# Side-chain changes in a minibinder against a phage portal protein

The target is a phage portal protein from Bacillales.

Target sequence: MSKLQAFFSQNVKFNKQLDVIISERFIDENGKLIPWKIRSMSEKENELIRKNTPRDKKGNIEGESYAAKLVTESVVFPNLKDPDLQKSYGVMGAEDLLKEMLLSGEYSRLCQKVQEANGFDINEMIQYAKN

Starting binder sequence: SNLSSSLLFFLTLSKELLKSMVRSGEVTSERAAEAFRKFGLQRAEDDDGRRAVEEAAEEIRRARR

Predicted complex (target, then binder):
């Protein structure tokens, strides 16, 4: 097998999903924590999110909108697009659902885990900020 | 202002995370801004990127509990 064959799509593990504990408030009927499942994104997927993100008057991407779309699209489970789930929180749309479901600290933890899932190790920065 | 996808990803999510930590009282705004600048400048590849990092760091510095 040539070394190039290792890069063929059928030989590469791609789109790994990660189980993460976002909040202790989401438990099953036995009281066991239900992890969230998030996925990494390809550069192509990231480009699509950028294209669909509103821009300000200077033409710059609105960062908060980009972050919300990126985090929302990274969530595999729970299904944020489920209409009954959205209705139970009185919202329409996965981005609004996420913001309604999560406490501020939980939303921040999800953002941190999304960065980690995409290979951005921000733990050193967080420790620096705490010390 | 044509930032790389990697820098935009880092700037956007890290800024919101650190602002949230400032508002919760987990970190001070000054320390959070310093952390953001330090690790953001490591990722910046041109002057546009460095300016974006400095602007986001200042936004973090102004965040309040």
């Amino acid at each position: 097998m040539s070394k190039l064959q290792a890069f063929f799509s059928q030989n590469v593990k791609f789109n790994k999903q990660l189980d993460v504990i976002i909040s202790e408030r989401f438990i099953d009927e036995n009281g066991k924590l239900i992890p969230w499942k998030i996925r990494s994104m390809s550069e192509k997927e990231n480009e699509l999110i950028r294209k669909n993100t509103p821009r300000d008057k200077k033409g710059n991407i609105e960062g908060e909108s980009y972050a919300a779309k990126l985090v929302t699209e990274s969530v595999v489970f729970p299904n944020l697009k489920d209409p009954d789930l959205q209705k139970s929180y009185g919202v329409m749309g996965a981005e609004d659902l996420l913001k309604e479901m999560l406490l501020s600290g939980e939303y921040s933890r999800l953002c941190q885990k999304v960065q980690e899932a995409n290979g951005f190790d921000i733990n050193e920065m967080i420790q620096y900020a705490k010390n | 202002s044509n930032l790389s996808s990697s820098l935009l990803f880092f700037l956007t999510l890290s800024k919101e995370l650190l602002k949230s930590m400032v508002r919760s009282g987990e970190v001070t705004s000054e320390r959070a801004a310093e952390a953001f600048r330090k690790f953001g400048l490591q990722r910046a590849e041109d002057d546009d990127g460095r300016r974006a990092v400095e602007e986001a760091a200042e936004e973090i510095r102004r965040a309040r509990r």

All the structures and effects described here are computed predictions, and none has been checked by experiment.

1. The starting binder serves as the parent sequence, and the first change is V22I, at a position in helix 1 that makes no lasting contact with the target. It is predicted to be harmless. Isoleucine does not engage the target either, which probably explains why an extra methyl group matters so little. A hydrogen bond from binder S1 to target N60 disappears without evident cost. With nothing gained, the parent sequence is kept.

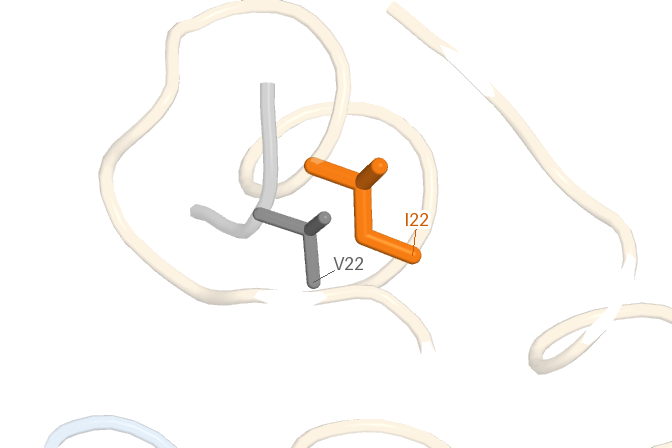
V22I, with the old side chain in gray and the new one in orange; target residues, blue in the close-ups, are here too distant to be drawn. Here and below, any dashes link polar atoms that lie close in one sampled model; some don't hold up in repeat predictions, and the text doesn't count them.

2. A35L enlarges an alanine in helix 2 that lies against target Y128 and A129. This change is predicted to be harmful and is discarded. The variant cannot be placed on the target with confidence, so its contacts are unknown. One plausible reading is that alanine lets the two helices approach closely, and that leucine is harder to accommodate between them.

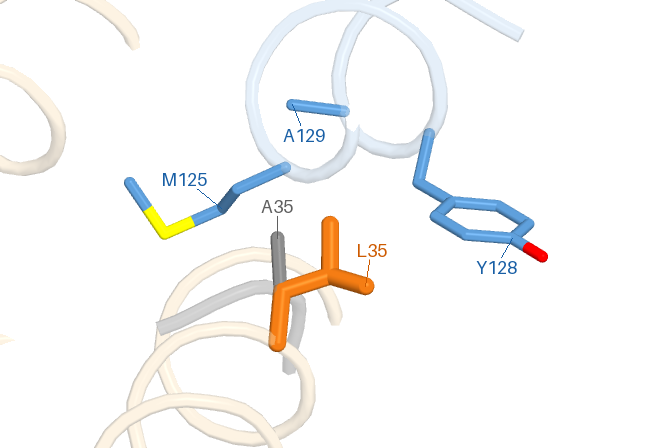
A35L beside target M125, Y128 and A129.

3. S20A/R31K alters two polar residues. Binder S20 hydrogen-bonds to target S108, while R31 bonds to the backbone of target Y128 and rests against Y128, A129 and N131. The pair is predicted to be neutral, and the parent sequence stands. A20 only grazes target S108, and K31 retains just the contact with A129. Since both hydrogen bonds go without a penalty, neither seems essential.

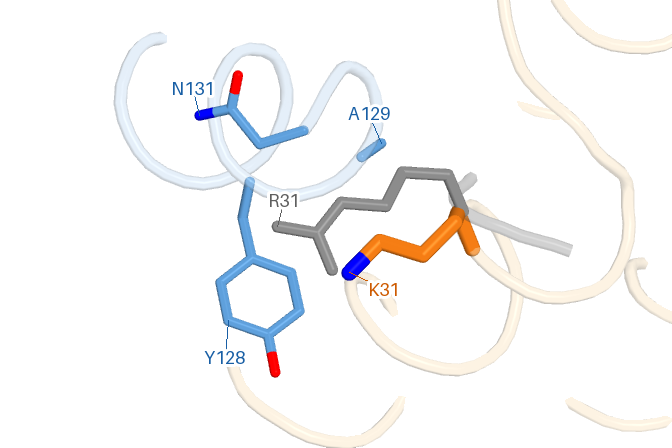
R31K with target Y128, A129 and N131.

4. R31V replaces the same arginine, with its backbone bond and its reach across target Y128, A129 and N131, by a short branched residue. The predicted effect is harmful, so arginine stays. V31 touches only target K130, and helix 1 exchanges some contacts: binder L17 and L18 pick up target I122 as F10 loses it. Given that lysine is tolerated, position 31 may need a long, positively charged side chain more than any particular hydrogen bond. Valine is also less suited to a helix.

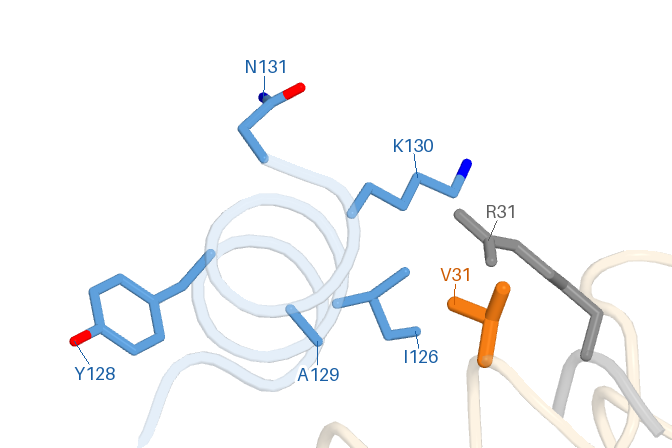
R31V near target I126 and the stretch from Y128 to N131.

5. L17T/A32I changes a residue in each of two helices. Binder L17 sits against target S108, Q112 and I126, whereas A32 just brushes A129. This variant is predicted to be harmful and is set aside. T17 gives up all of the leucine's partners and touches target I122 instead, while I32 reaches I126 and A129. Putting a small polar residue in place of leucine may cost more than the isoleucine recovers, but the two effects cannot be separated.

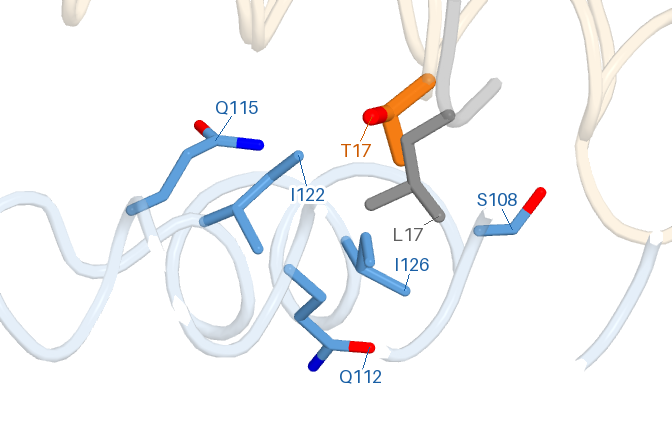
L17T among target S108, Q112, Q115, I122 and I126.

6. S1N changes the binder's first residue, which lies outside the helix and hydrogen-bonds to target N60. The substitution is predicted to make no real difference and is not retained. Asparagine bonds to the same partner, so one small polar group appears simply to stand in for another at a chain end that is probably mobile.

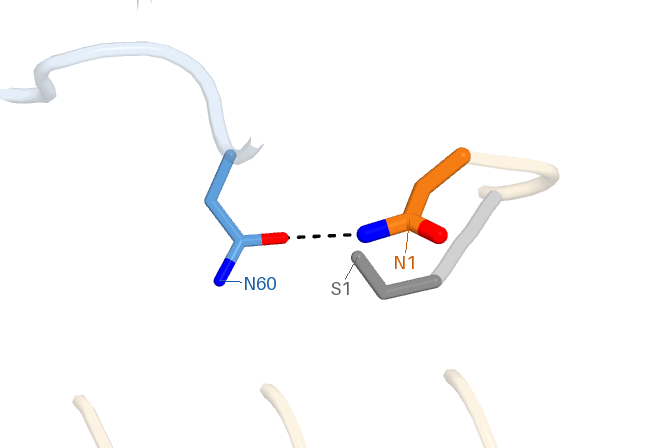
S1N next to target N60.

7. In V27Q/A35L, the residues replaced are a loop valine touching target A129 and K130 and the helix 2 alanine facing Y128 and A129. Together the changes are predicted to be harmful, and both are dropped. Q27 hydrogen-bonds to the backbone of target A129 but loses the valine's packing. L35 keeps the alanine's partners, although binder R31 no longer bonds to the Y128 backbone. A35L is unfavorable alone and is therefore the likelier cause, leaving the effect of V27Q uncertain.

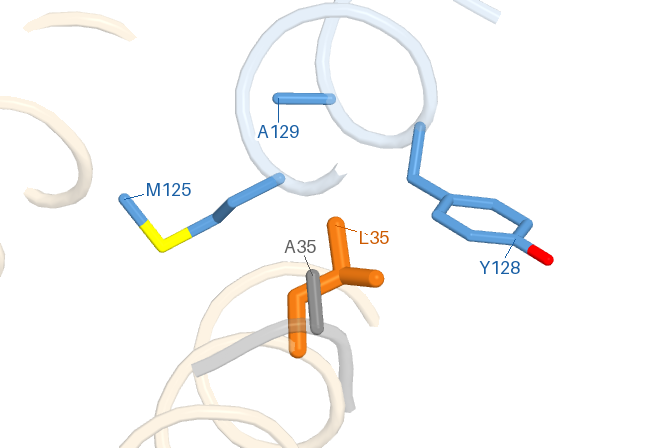
A35L in the V27Q/A35L variant, with target M125, Y128 and A129.

8. S6N/S14N lengthens two serines in helix 1. S6 lies against target F120, and S14 hydrogen-bonds to target Q115 while touching M125. The prediction is that this is harmless, with no advantage over the parent sequence, which is kept. Both asparagines reproduce the contacts of the serines, suggesting that these sites have room for a slightly larger polar group.

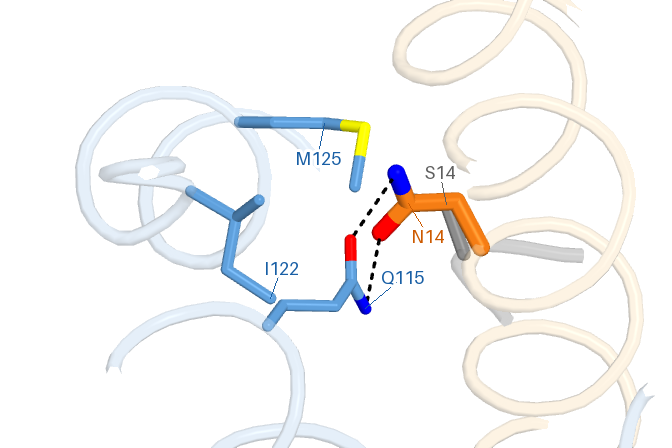
S14N with target Q115, I122 and M125.

9. S5T adds a methyl group to a serine early in helix 1 that hydrogen-bonds to target E43 and R50. It is predicted to be neutral and is not adopted. Threonine keeps the bond to E43, loses the one to R50, and leans against target E43 and N46. The added packing may roughly offset the missing polar contact.

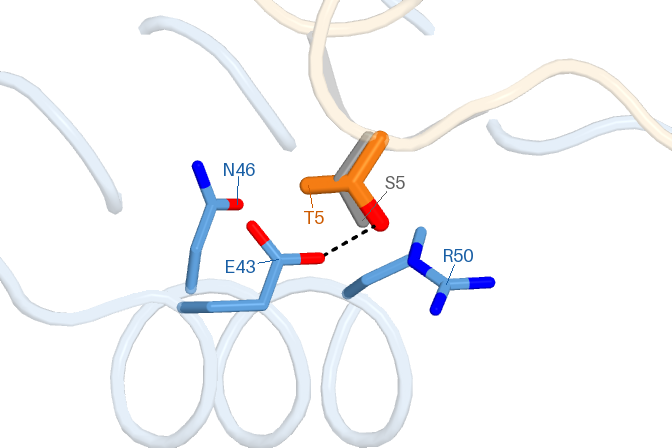
S5T with target E43, N46 and R50.

10. T12M/V27M introduces two methionines. In the parent sequence, T12 of helix 1 lies across target G63, Y66 and A67, and V27 meets A129 and K130. The double change is predicted to be harmless, though it earns no place in the design. M12 contacts target G63 and Y66, and M27 only A129. Neither longer side chain finds a new partner, so the extra nonpolar surface probably goes unused.

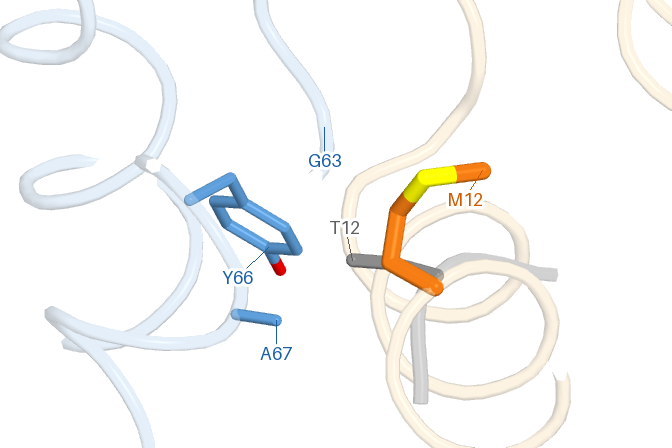
T12M against target G63, Y66 and A67.

11. T12F puts an aromatic ring in place of the same threonine, over target G63, Y66 and A67. Its predicted effect is neutral, leaving the parent sequence as it is. F12 keeps G63 and Y66 and trades A67 for target I61. Threonine, methionine and phenylalanine all serve here, which suggests an open patch that accepts bulk without rewarding it.

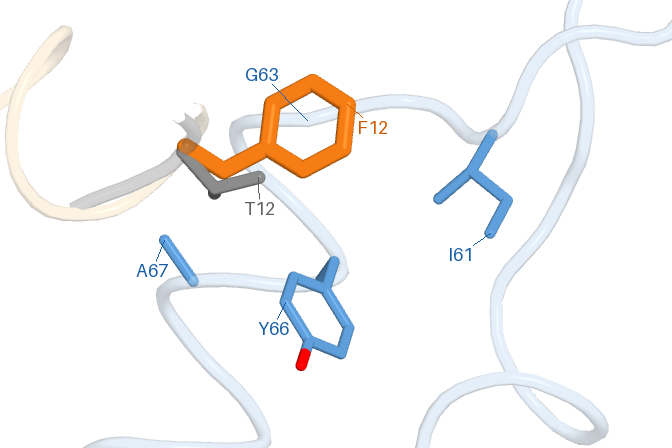
T12F with target I61, G63, Y66 and A67.

12. A35L/K38R alters neighboring turns of helix 2, where both original residues touch target Y128 and A35 also meets A129. This combination is predicted to be harmful and is rejected. No reliable bound arrangement emerges, so contacts cannot explain the result. Every variant containing L35 has fared worse, which points to the leucine; K38R evidently fails to rescue it, but its own effect is unknown.

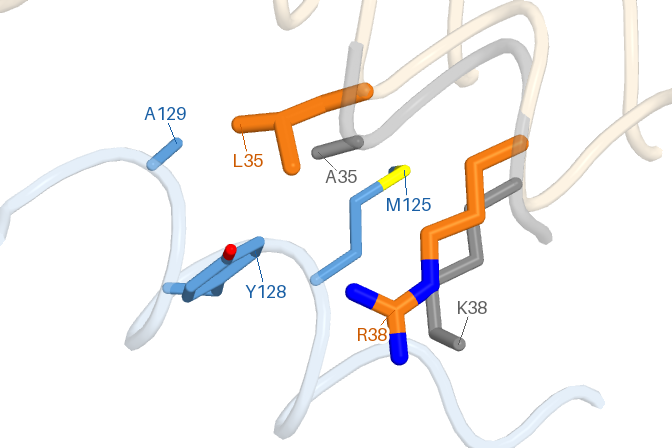
A35L/K38R beside target M125, Y128 and A129.

13. L8M replaces a helix 1 leucine that nestles among target R50, I61 and Y66. The change is predicted to be harmless, and leucine is retained. Methionine holds on to R50 alone. That the other contacts can lapse without a penalty implies that they contribute only modestly.

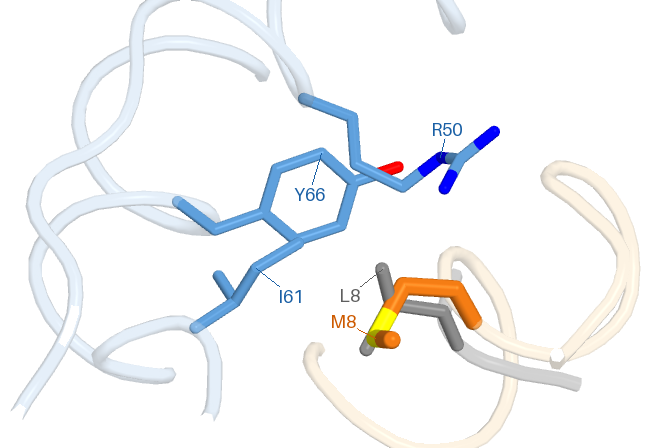
L8M among target R50, I61 and Y66.

14. L18F enlarges a helix 1 leucine whose only target partner is M125. It is predicted to be helpful, and this variant becomes the parent sequence. The ring keeps M125 and extends to I126 and A129, spanning a turn of the target's last helix. Elsewhere, binder F10 gains target F120, while a few contacts lapse, including that of binder L17 with Q112. The likely source of the gain is that phenylalanine covers a nonpolar surface of which leucine reaches only the edge.

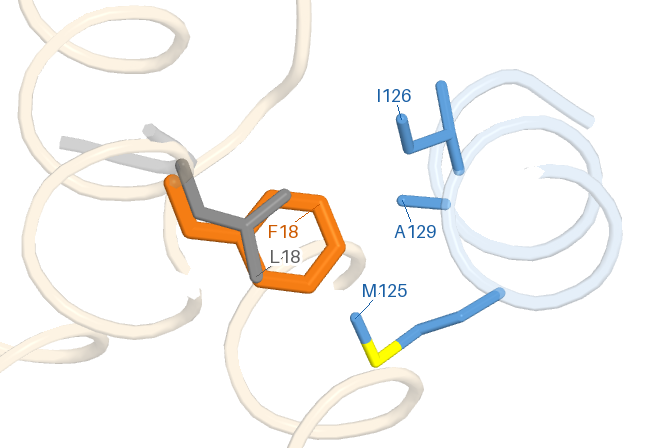
L18F with target M125, I126 and A129.

15. R31K is now made alone, in the parent sequence carrying F18, where the arginine bonds to the backbone of target Y128 and lies against Y128 and A129. The exchange is predicted to be neutral and is not carried forward. Lysine touches target A129 and N131 and bonds to the N131 backbone instead, while a salt bridge from binder E26 to target K130 is lost. Either long basic residue seems able to serve at this end of the target helix, where exposed carbonyl groups generally welcome a positive charge.

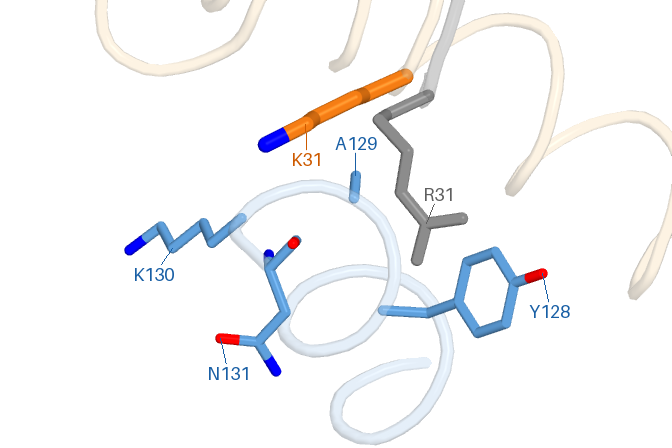
R31K with target Y128, A129, K130 and N131.

16. F10I removes a ring from helix 1 that contacts target F120, I122 and M125. The change is predicted to be harmful, so F10 remains. Isoleucine reaches F120 but neither of the other two. Hydrophobic character alone is apparently insufficient here: the side chain seems to need the length and breadth of the ring to bridge the target's loop and the helix that follows.

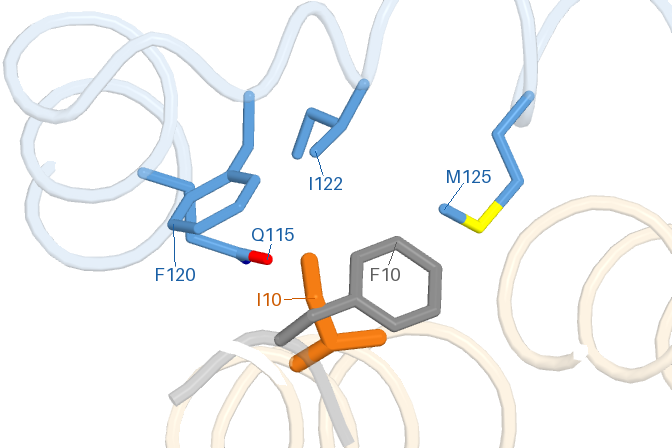
F10I with target Q115, F120, I122 and M125.

17. F10L/A35K replaces that same ring, which spans target F120, I122 and M125, along with the alanine against Y128 and A129. This variant is predicted to be very harmful and is abandoned. L10, like isoleucine, touches only F120. K35 makes hydrogen bonds to target Y128 and N131, but contacts shift along helix 1, where binder S5 loses its bond to E43 and L17 leaves S108. Poorer coverage at position 10 and a repositioning forced by bulk at 35 may compound each other, although their shares are unresolved. Added hydrogen bonds do not guarantee a better design.

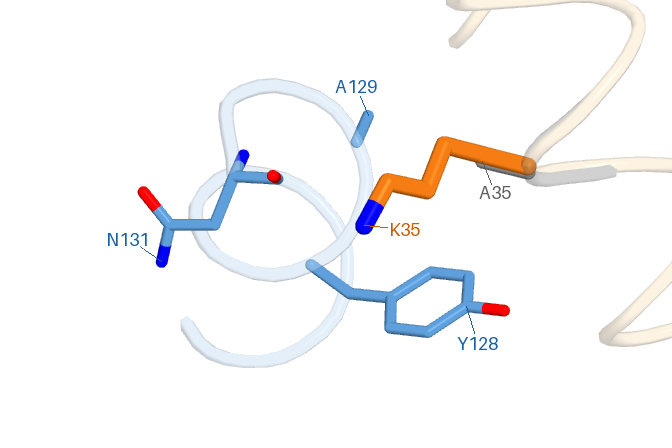
A35K with target Y128, A129 and N131, the previous binder superimposed on the new pose.

18. L17M/S20A changes adjacent turns of helix 1. In the parent sequence, L17 touches target S108 and I126, and S20 hydrogen-bonds to S108. The pair is predicted to be very helpful, and both changes are kept. M17 retains the leucine's partners, adds target C111, Q112 and I122, and forms a backbone hydrogen bond to S108. A20 rests against S108, and binder R23 and S24 now engage target S104, although F18 loses I126. Flexible, unbranched methionine probably reaches farther between the two target helices, while alanine may let helix 1 settle closer. S20A was neutral alongside R31K, but neither of the present changes is tested alone, so the gain belongs to the pair.

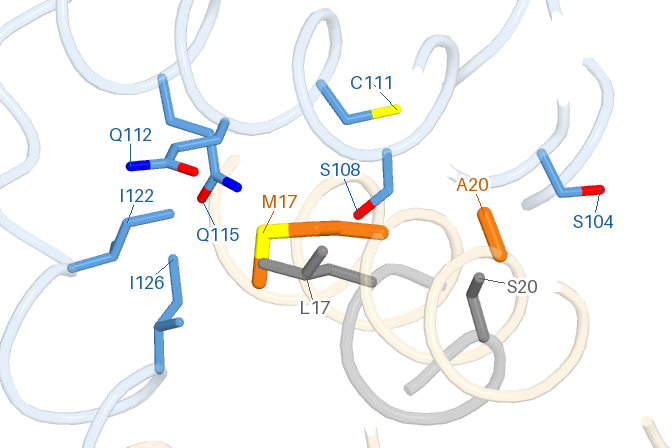
L17M/S20A with target S104, S108, C111, Q112, Q115, I122 and I126.

The best design is this last variant, which carries L17M/L18F/S20A. It is predicted to be far better than the starting binder, and its interface is modelled with confidence.

Final binder sequence: SNLSSSLLFFLTLSKEMFKAMVRSGEVTSERAAEAFRKFGLQRAEDDDGRRAVEEAAEEIRRARR

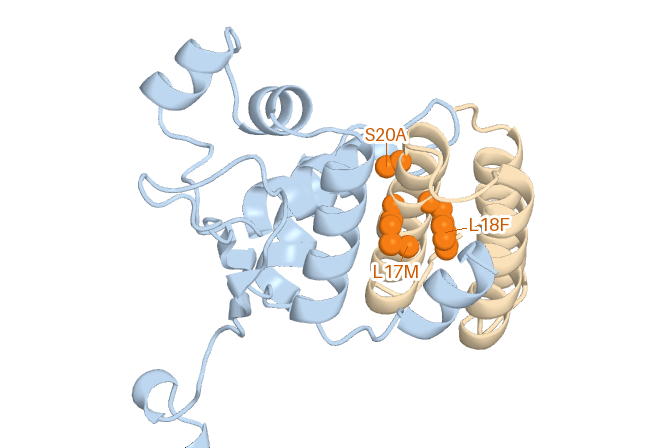
The final complex, with the target in pale blue, the binder in pale orange and the side chains changed by L17M/L18F/S20A as orange spheres.

Against this target, the predictions favor broad nonpolar coverage of the surface formed by target F120, I122, M125, I126 and A129, continuing toward S108, C111 and Q112. Binder helix 1 supplies it best with phenylalanine at positions 10 and 18, and with methionine at 17 paired with alanine at 20. Binder F9 and L13 extend the interface toward target L70 and Q115, and F39 lies against E124, M125 and Y128, but these positions are never varied, so their preferences are unknown.

In helix 2, the predictions favor alanine at 35, close against target Y128 and A129, and arginine or lysine at 31. Binder positions 1, 5, 6, 8, 12, 14 and 22 accept the replacements tried without benefit. The changes to avoid are a bulky residue at 35, a smaller aliphatic one at 10, valine at 31 and, less certainly, threonine at 17. Across these variants, side-chain size and fit are better guides to predicted binding than the gain or loss of any single hydrogen bond.